Antibody substitutions at the surface of a DUF4248 protein

The target is a DUF4248 domain-containing protein from Bacteroidota: MMPIIFDDEQLPKVKAYYKYELAEMYCVCTKTFSAWIHMYFEELQQFGYTKHTKLLRPEIVKFLFERLGEP

The starting binder is an antibody Fv: VH: EVQLVQSGAEVKKPGSSVKVSCKASGYIDFIPILSWVRQAPGQGLEWMGEINNLLGTTYYAQKFQGRVTITADESTSTAYMELSSLRSEDTAVYYCARTISVRTKALGYWGQGTLVTVSS VL: NFMLTQPHSVSESPGKTVTISCTRSSGSIRSGAVQWYQQRPGSAPTTVIYRNSNRFSGVPDRFSGSIDSSSNSASLTISGLKTEDEADYYCQSYDSSINYLVFGGGTKLTVL

Computed backbone of the complex, before any changes:
């Protein structure tokens, strides 16, 4: 099933996403997006993030939107 | 809160170069994507280029290609814009601004501006 | 390449509503999200609206943004106009085909 494409007028919602879903929203591959996340690795460990994490919880998503900018 | 603090005003002669700095300070000292925008006296805003520190890329407006160089020093959280072969038309206030929406290239958190005056 | 055209100036009385237009010269207004910036005299720009209609942090809800495909334009609307709203306003959109941020020419808002 193809994902629903949101128009540019709506802000991306702060909710749980898989890494690959956020990577798509930023128009980069998952490897590149993981590298961006890992710049904040020490801070993200407070939210339970590990290098094996694939599903990003809403508090991690909010953190990333604030640090990287919104997709 | 991120604050962008720019270097002070400069007076330059035609044909010389200027290098304006933009330092991130406060809560977050890393700026992922930064643009430079200038404003000549009494005129509108004009985009010059961006540096993307996430991808390690730079893009320049065609008008400035070959004269502008945008760089960053991660260790000091400082970006630089250097404009060479200055002319009187380059007299302007130069701003740095953070990109707050990656795909739309919306700008937010503007520096205070740096006046560069080019006179003989 | 496209241009964004704004009226040179607009004016309105305190308490009233003003709308500043931003018309795209080629291609659809929907092809790039529109931002709005406020610049008070002697100050750096500040971000008011981004992504067509979203207020930036700290911006009062009397500021709103919209787009209209039929006129190929964006609008910034300021209701309950205050004297502190007197400033220059710039629209901006992104041309992804040439990696360029396009600014409108700016509109001087006078509050009479």
């Amino acid at each position: 099933m193809m994902p629903i494409i949101f128009d540019d007028e709506q802000l991306p919602k702060v909710k749980a996403y898989y890494k690959y879903e956020l990577a798509e929203m930023y128009c980069v591959c998952t490897k590149t997006f993981s590298a961006w996340i890992h710049m904040y690795f020490e801070e993200l460990q407070q939210f339970g993030y590990t290098k094996h994490t694939k599903l990003l919880r809403p508090e991690i998503v909010k953190f990333l939107f604030e640090r990287l900018g919104e997709p | 809160e991120v604050q962008l603090v720019q270097s002070g005003a400069e007076v330059k002669k035609p044909g010389s170069s200027v290098k304006v700095s933009c330092k991130a300070s406060g809560y977050i000292d890393f700026i992922p994507i930064l643009s430079w925008v200038r404003q000549a006296p009494g005129q509108g805003l004009e985009w010059m280029g961006e540096i993307n520190n996430l991808l390690g890329t730079t893009y320049y407006a065609q008008k400035f290609q070959g004269r502008v160089t945008i760089t960053a020093d991660e260790s000091t959280s400082t970006a630089y814009m250097e404009l060479s072969s200055l002319r009187s038309e380059d007299t302007a206030v130069y701003y740095c601004a953070r990109t707050i929406s990656v795909r739309t290239k919306a700008l937010g958190y503007w520096g205070q501006g740096t006046l560069v005056t080019v006179s003989s | 390449n496209f241009m964004l055209t704004q009226p040179h100036s607009v004016s309105e009385s305190p308490g009233k509503t003003v709308t500043i237009s931003c018309t795209r010269s080629s291609g659809s207004i929907r092809s790039g999200a529109v931002q709005w910036y406020q610049q008070r005299p002697g100050s750096a720009p500040t971000t008011v609206i981004y992504r067509n209609s979203n207020r930036f942090s700290g911006v009062p809800d009397r500021f709103s943004g919209s787009i209209d495909s039929s006129s190929n334009s964006a609008s910034l609307t300021i209701s309950g106009l205050k004297t502190e709203d007197e400033a220059d306003y710039y629209c901006q959109s992104y041309d992804s085909s040439i990696n360029y941020l396009v600014f409108g020419g700016g509109t001087k808002l006078t509050v009479l």

Binder residues are marked HC (heavy chain) or LC (light chain), and unmarked residues belong to the target. Numbering is sequential along each chain. Every structure and outcome here, and so every statement about binding, comes from computation rather than measurement.

At the start, CDR-H1 and CDR-H2 lie against the target's helical residues Trp36, Met39, Arg67 and Leu68. CDR-H3 pairs with the backbone of Glu70 near the target's C-terminus, while the light chain meets Gln10, Leu11, Glu70 and Pro71.

1. Q: What happens when HC Ser101Asn is combined with LC Arg51His?
A: The mutant scores below the starting design, which is retained. In CDR-H3, the asparagine rests against Glu70, which the serine only grazes. In CDR-L2, the histidine lies against Phe6 and Leu11 but lacks the arginine's hydrogen bonds to the backbone of Gln10 and Pro71. Losing those bonds is a plausible cost, though the two substitutions cannot be judged separately.

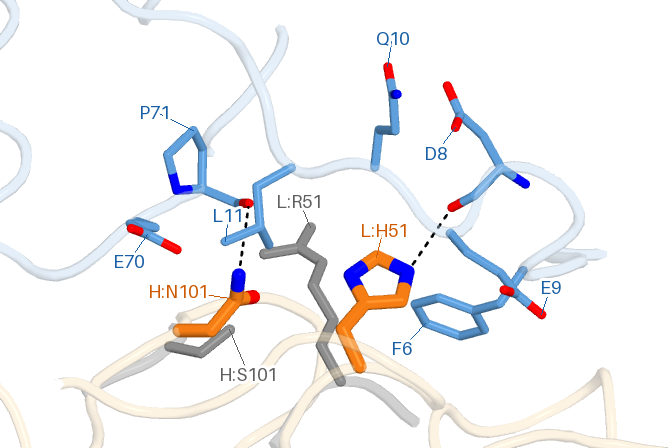
LC Arg51His and HC Ser101Asn, with old side chains in gray, new ones in orange, and target residues including Phe6, Gln10, Leu11, Glu70 and Pro71 in blue. Throughout, dashed lines are the polar contacts of just the one model drawn; some don't hold up in repeat predictions, and the text doesn't count them.

2. Q: How does HC Tyr27Glu fare together with HC Ser101Trp?
A: The pair scores far below the start and is dropped. The original CDR-H1 tyrosine leans on Arg67, and the serine sits at the edge of Glu70 and Pro71. The mutant cannot be placed reliably on the target, so its contacts are unknown. Either the missing tyrosine ring or the bulky tryptophan could be responsible.

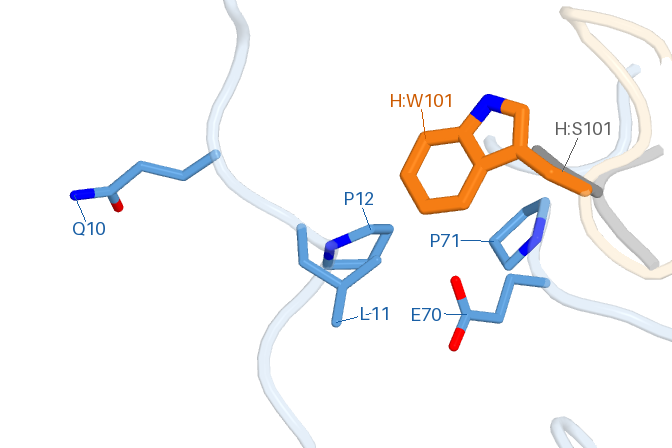
HC Ser101Trp with target Gln10, Leu11, Pro12, Glu70 and Pro71.

3. Q: What does HC Ser101Thr do alone?
A: It is computed to be favorable and gives the best design so far. Like serine, threonine only brushes Glu70 and Pro71, so the contacts do not explain the gain. Its branched side chain may steady the extended stretch of CDR-H3 that pairs with the target's backbone.

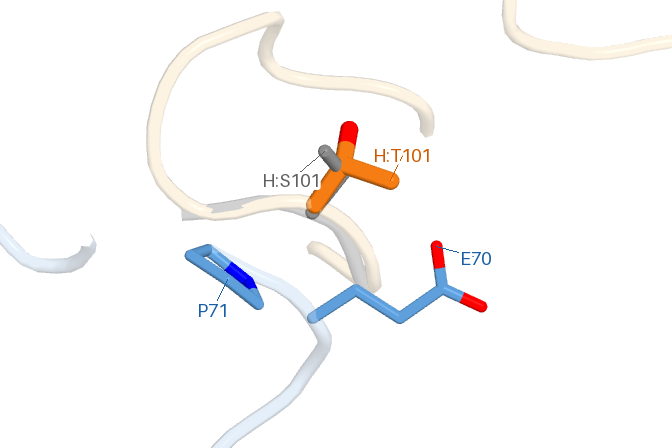
HC Ser101Thr beside target Glu70 and Pro71.

4. Q: What follows from HC Pro32Thr plus HC Arg98Ile?
A: The combination is computed to be strongly unfavorable and is set aside. Beforehand, the CDR-H1 proline sits against Leu68, and the CDR-H3 arginine hydrogen-bonds to the backbone of Glu66 and Arg67. No dependable arrangement emerges for the mutant. An isoleucine side chain cannot donate those bonds, and threonine lacks proline's rigidity, so either change may matter.

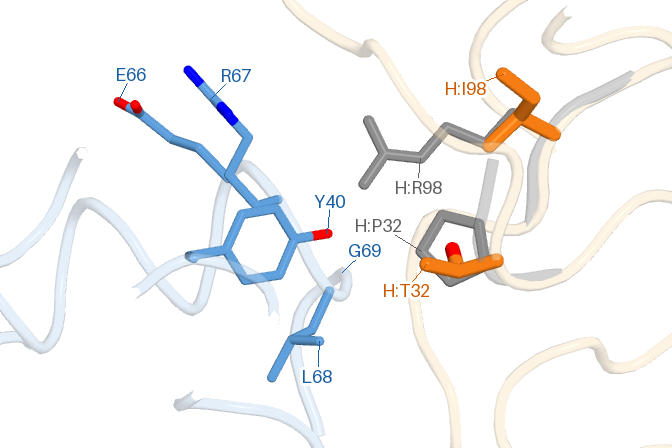
HC Arg98Ile and HC Pro32Thr, laid onto the earlier design's pose, with target Tyr40, Glu66, Arg67, Leu68 and Gly69.

5. Q: What is the effect of LC Tyr50Phe?
A: This mutant scores below the best design so far, so the tyrosine stays. At this framework position, tyrosine touches Leu11 and Glu70 and hydrogen-bonds to the latter. Phenylalanine keeps only the Leu11 contact. The two side chains differ by just a hydroxyl, which suggests that the bond to Glu70 is valuable.

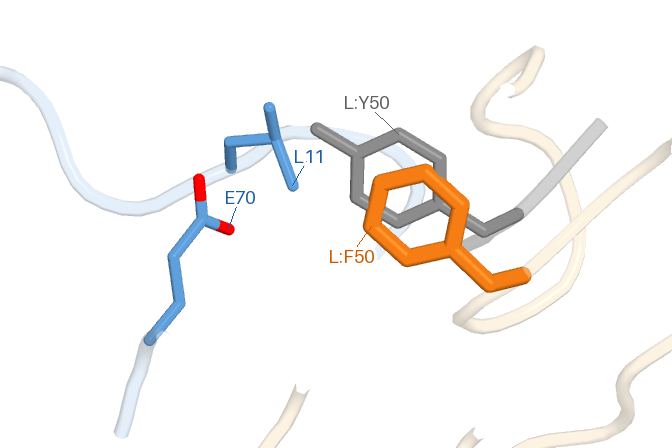
LC Tyr50Phe with target Leu11 and Glu70.

6. Q: How does the design respond to HC Thr101Lys?
A: It scores far below the best design so far, and the threonine is kept. Threonine makes only glancing contact with Glu70 and Pro71, yet with lysine the complex cannot be modelled with confidence. A long, charged side chain may fit this part of the loop poorly, even with a glutamate nearby.

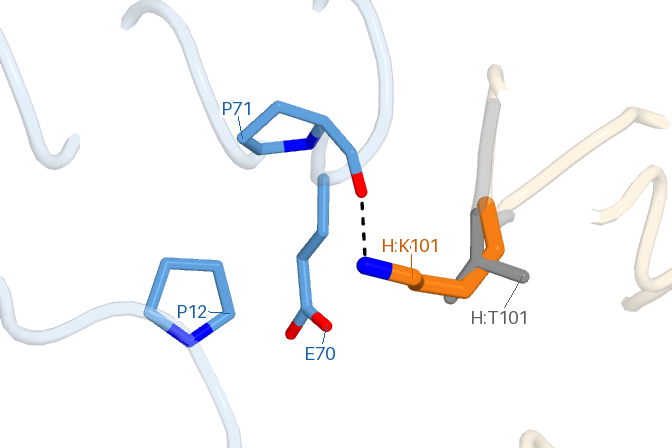
HC Thr101Lys near target Pro12, Glu70 and Pro71.

7. Q: What comes of LC Asn54Tyr?
A: The mutant scores above the best design so far and replaces it. The CDR-L2 asparagine touches only Leu11, whereas tyrosine lies against both Gln10 and Leu11 and hydrogen-bonds to Gln10. A broad ring with a polar tip seems to suit this mixed polar and hydrophobic patch, although LC Arg51 gives up a contact with Phe6.

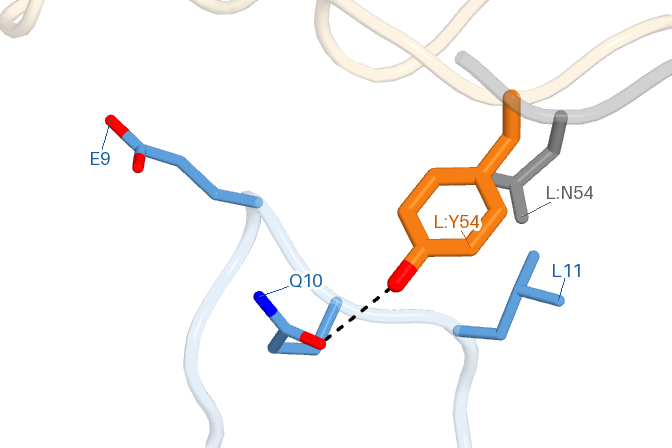
LC Asn54Tyr beside target Glu9, Gln10 and Leu11.

8. Q: How do HC Leu54Phe and HC Arg103Gly perform together?
A: They are computed to be highly unfavorable, and neither is kept. In CDR-H2, phenylalanine still meets Trp36 and Met39 but loses the leucine's Leu68 contact and backbone hydrogen bond to Trp36. In CDR-H3, the arginine by now touches Phe6, Asp8, Cys27 and Pro71, forms a salt bridge with Asp8 and hydrogen-bonds to the Met25 backbone. Glycine merely skims Glu70 and Pro71, and LC Tyr50 also stops pressing against Glu70. Removing the arginine looks the likelier cause, but this mutant does not isolate it.

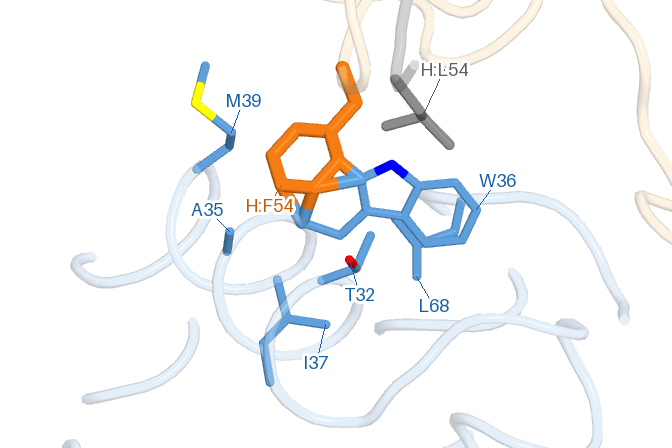
HC Leu54Phe among target residues including Trp36, Met39 and Leu68.

9. Q: What about HC Thr101Asn with LC Arg51Tyr?
A: The pair scores far below the best design so far and is discarded. The asparagine settles against Glu70. The tyrosine contacts Phe6, Glu9 and Leu11, but forfeits the arginine's salt bridge with Glu70 and its hydrogen bonds to the backbone of Asp8 and Pro71. Elsewhere, HC Arg103 loses Asp8 and HC Val102 loses its packing against Pro71, while HC Thr104 gains Phe6 and LC Arg30 bonds to Phe6 and Asp7. The new contacts apparently fail to compensate, and either substitution could contribute.

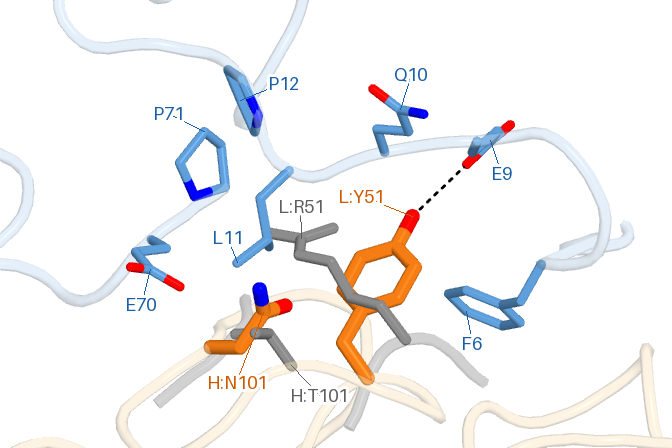
LC Arg51Tyr and HC Thr101Asn with target residues including Phe6, Glu9, Leu11, Glu70 and Pro71.

10. Q: Where does HC Arg103Tyr leave the design?
A: It scores far below the best design so far, so the arginine remains. Tyrosine preserves the hydrogen bond to the Met25 backbone and the Pro71 contact, but loses Phe6, Cys27 and the salt bridge with Asp8. HC Thr104 and LC Arg51 also let go of Asp8, and LC Arg30 loses a salt bridge with Glu9, although LC Arg51 gains Pro12. The positive charge at HC 103 probably helps hold this acidic loop against both chains.

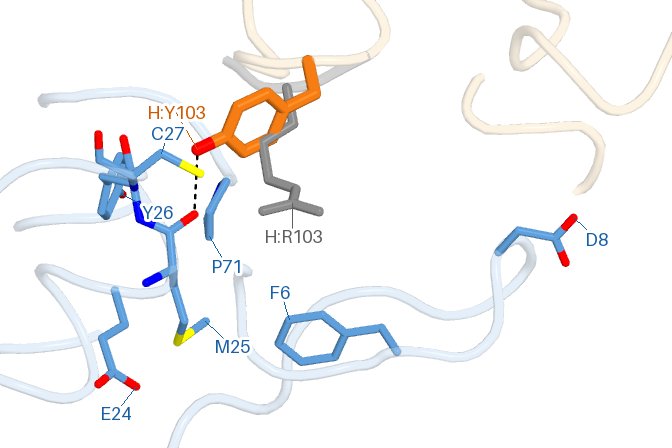
HC Arg103Tyr with target residues including Phe6, Asp8, Met25, Cys27 and Pro71.

11. Q: What is the result of HC Ile100Val?
A: The mutant scores about level with the best design so far and is not adopted. Both residues make the same backbone-to-backbone hydrogen bond from CDR-H3 to Glu70. That bond uses no side-chain atoms, which may be why trimming one carbon matters so little.

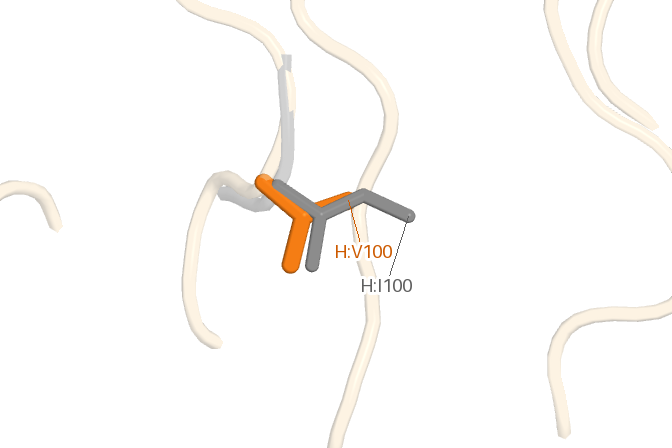
HC Ile100Val, with no target residue close enough to be drawn.

12. Q: How does HC Leu54Pro compare?
A: It is computed to be roughly neutral, and the leucine stays. Proline touches Ala35 and Met39, giving up Leu68 and Trp36, including the backbone hydrogen bond. HC Leu55 also loses Trp36, and LC Tyr50 loses its packing against Glu70. The contacts do not explain why these losses cost so little, but the result suggests that this part of CDR-H2 is tolerant.

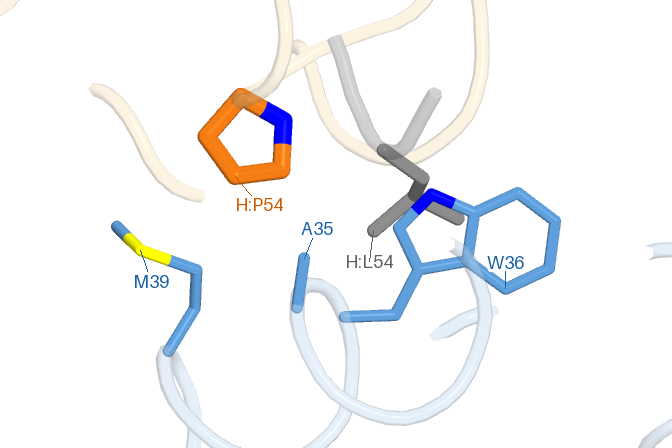
HC Leu54Pro, with the old binder laid onto the new pose, beside target Ala35, Trp36 and Met39.

13. Q: What happens with HC Val102His and LC Ala33Ile?
A: Together they are computed to be favorable, and both join the best design so far. Histidine retains the valine's contacts with Tyr26 and Pro71 and its backbone pairing with Glu70 and Pro71. It also reaches Trp36 and Gly69 and hydrogen-bonds to the Leu68 backbone. In CDR-L1, isoleucine lies against Asp8 and Glu9, where alanine hardly reaches Asp8. Both larger side chains appear to fill available space, and the gain cannot be assigned to either alone.

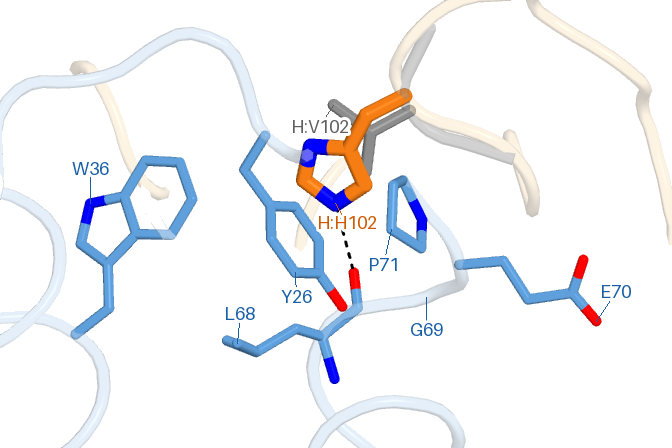
HC Val102His with target Tyr26, Trp36, Leu68, Gly69, Glu70 and Pro71.

14. Q: What do HC Ile100Val and LC Tyr54Asn do in combination?
A: The mutant scores about the same as the best design so far, which stands. Valine again keeps the backbone bond to Glu70. The restored asparagine retains Leu11 and trades the Gln10 contacts for a hydrogen bond to the Glu9 backbone, while LC Arg51 and LC Asn52 gain contact with Glu9. These additions may offset the loss of the tyrosine, whose advantage seems to depend on its surroundings.

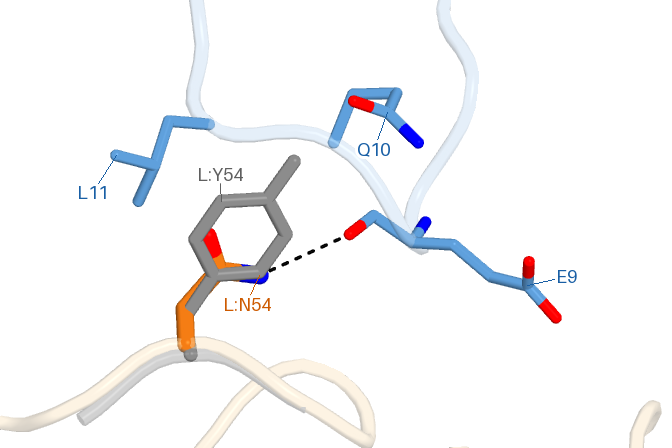
LC Tyr54Asn beside target Glu9, Gln10 and Leu11.

15. Q: How does HC Ile28Val fare?
A: It is computed to make little difference and is not carried forward. Both CDR-H1 side chains rest against Arg67, so the shorter one appears sufficient for this contact.

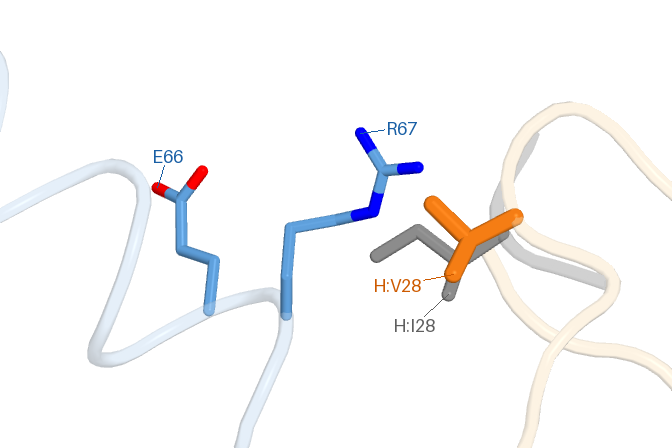
HC Ile28Val with target Glu66 and Arg67.

The best design overall is mutant 13, which carries HC Ser101Thr, HC Val102His, LC Ala33Ile and LC Asn54Tyr. It scores far above the start, and its interface is predicted with confidence.

Its sequence is: VH: EVQLVQSGAEVKKPGSSVKVSCKASGYIDFIPILSWVRQAPGQGLEWMGEINNLLGTTYYAQKFQGRVTITADESTSTAYMELSSLRSEDTAVYYCARTITHRTKALGYWGQGTLVTVSS VL: NFMLTQPHSVSESPGKTVTISCTRSSGSIRSGIVQWYQQRPGSAPTTVIYRNSYRFSGVPDRFSGSIDSSSNSASLTISGLKTEDEADYYCQSYDSSINYLVFGGGTKLTVL

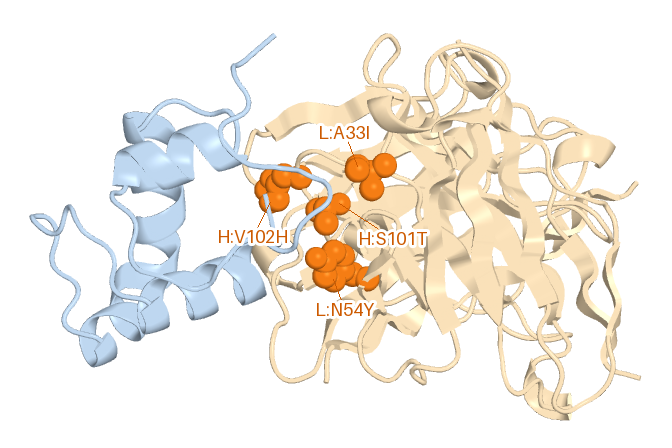
The whole final complex, with the target in pale blue, the binder in pale orange and the side chains that differ from the start as orange spheres.

The predictions favor a binder that holds both the target's C-terminal end and its acidic loop around Asp8. CDR-H3 is central: HC 100 and HC 102 pair with the target's backbone, a compact threonine suits HC 101, and arginine at HC 103 bridges to Asp8. Glu70 is best served by the hydroxyl of LC Tyr50 and probably by the charge of LC Arg51. Histidine at HC 102 and isoleucine at LC 33 are favored as a pair, while tyrosine at LC 54 helps depending on context. Valine is tolerated at HC 28 and HC 100, as is proline at HC 54.

The predictions disfavor lysine at HC 101, tyrosine at HC 103 and phenylalanine at LC 50. On the weaker evidence of paired substitutions, they also argue against other large side chains at HC 101 and against replacing HC Tyr27, HC Pro32, HC Arg98 or LC Arg51.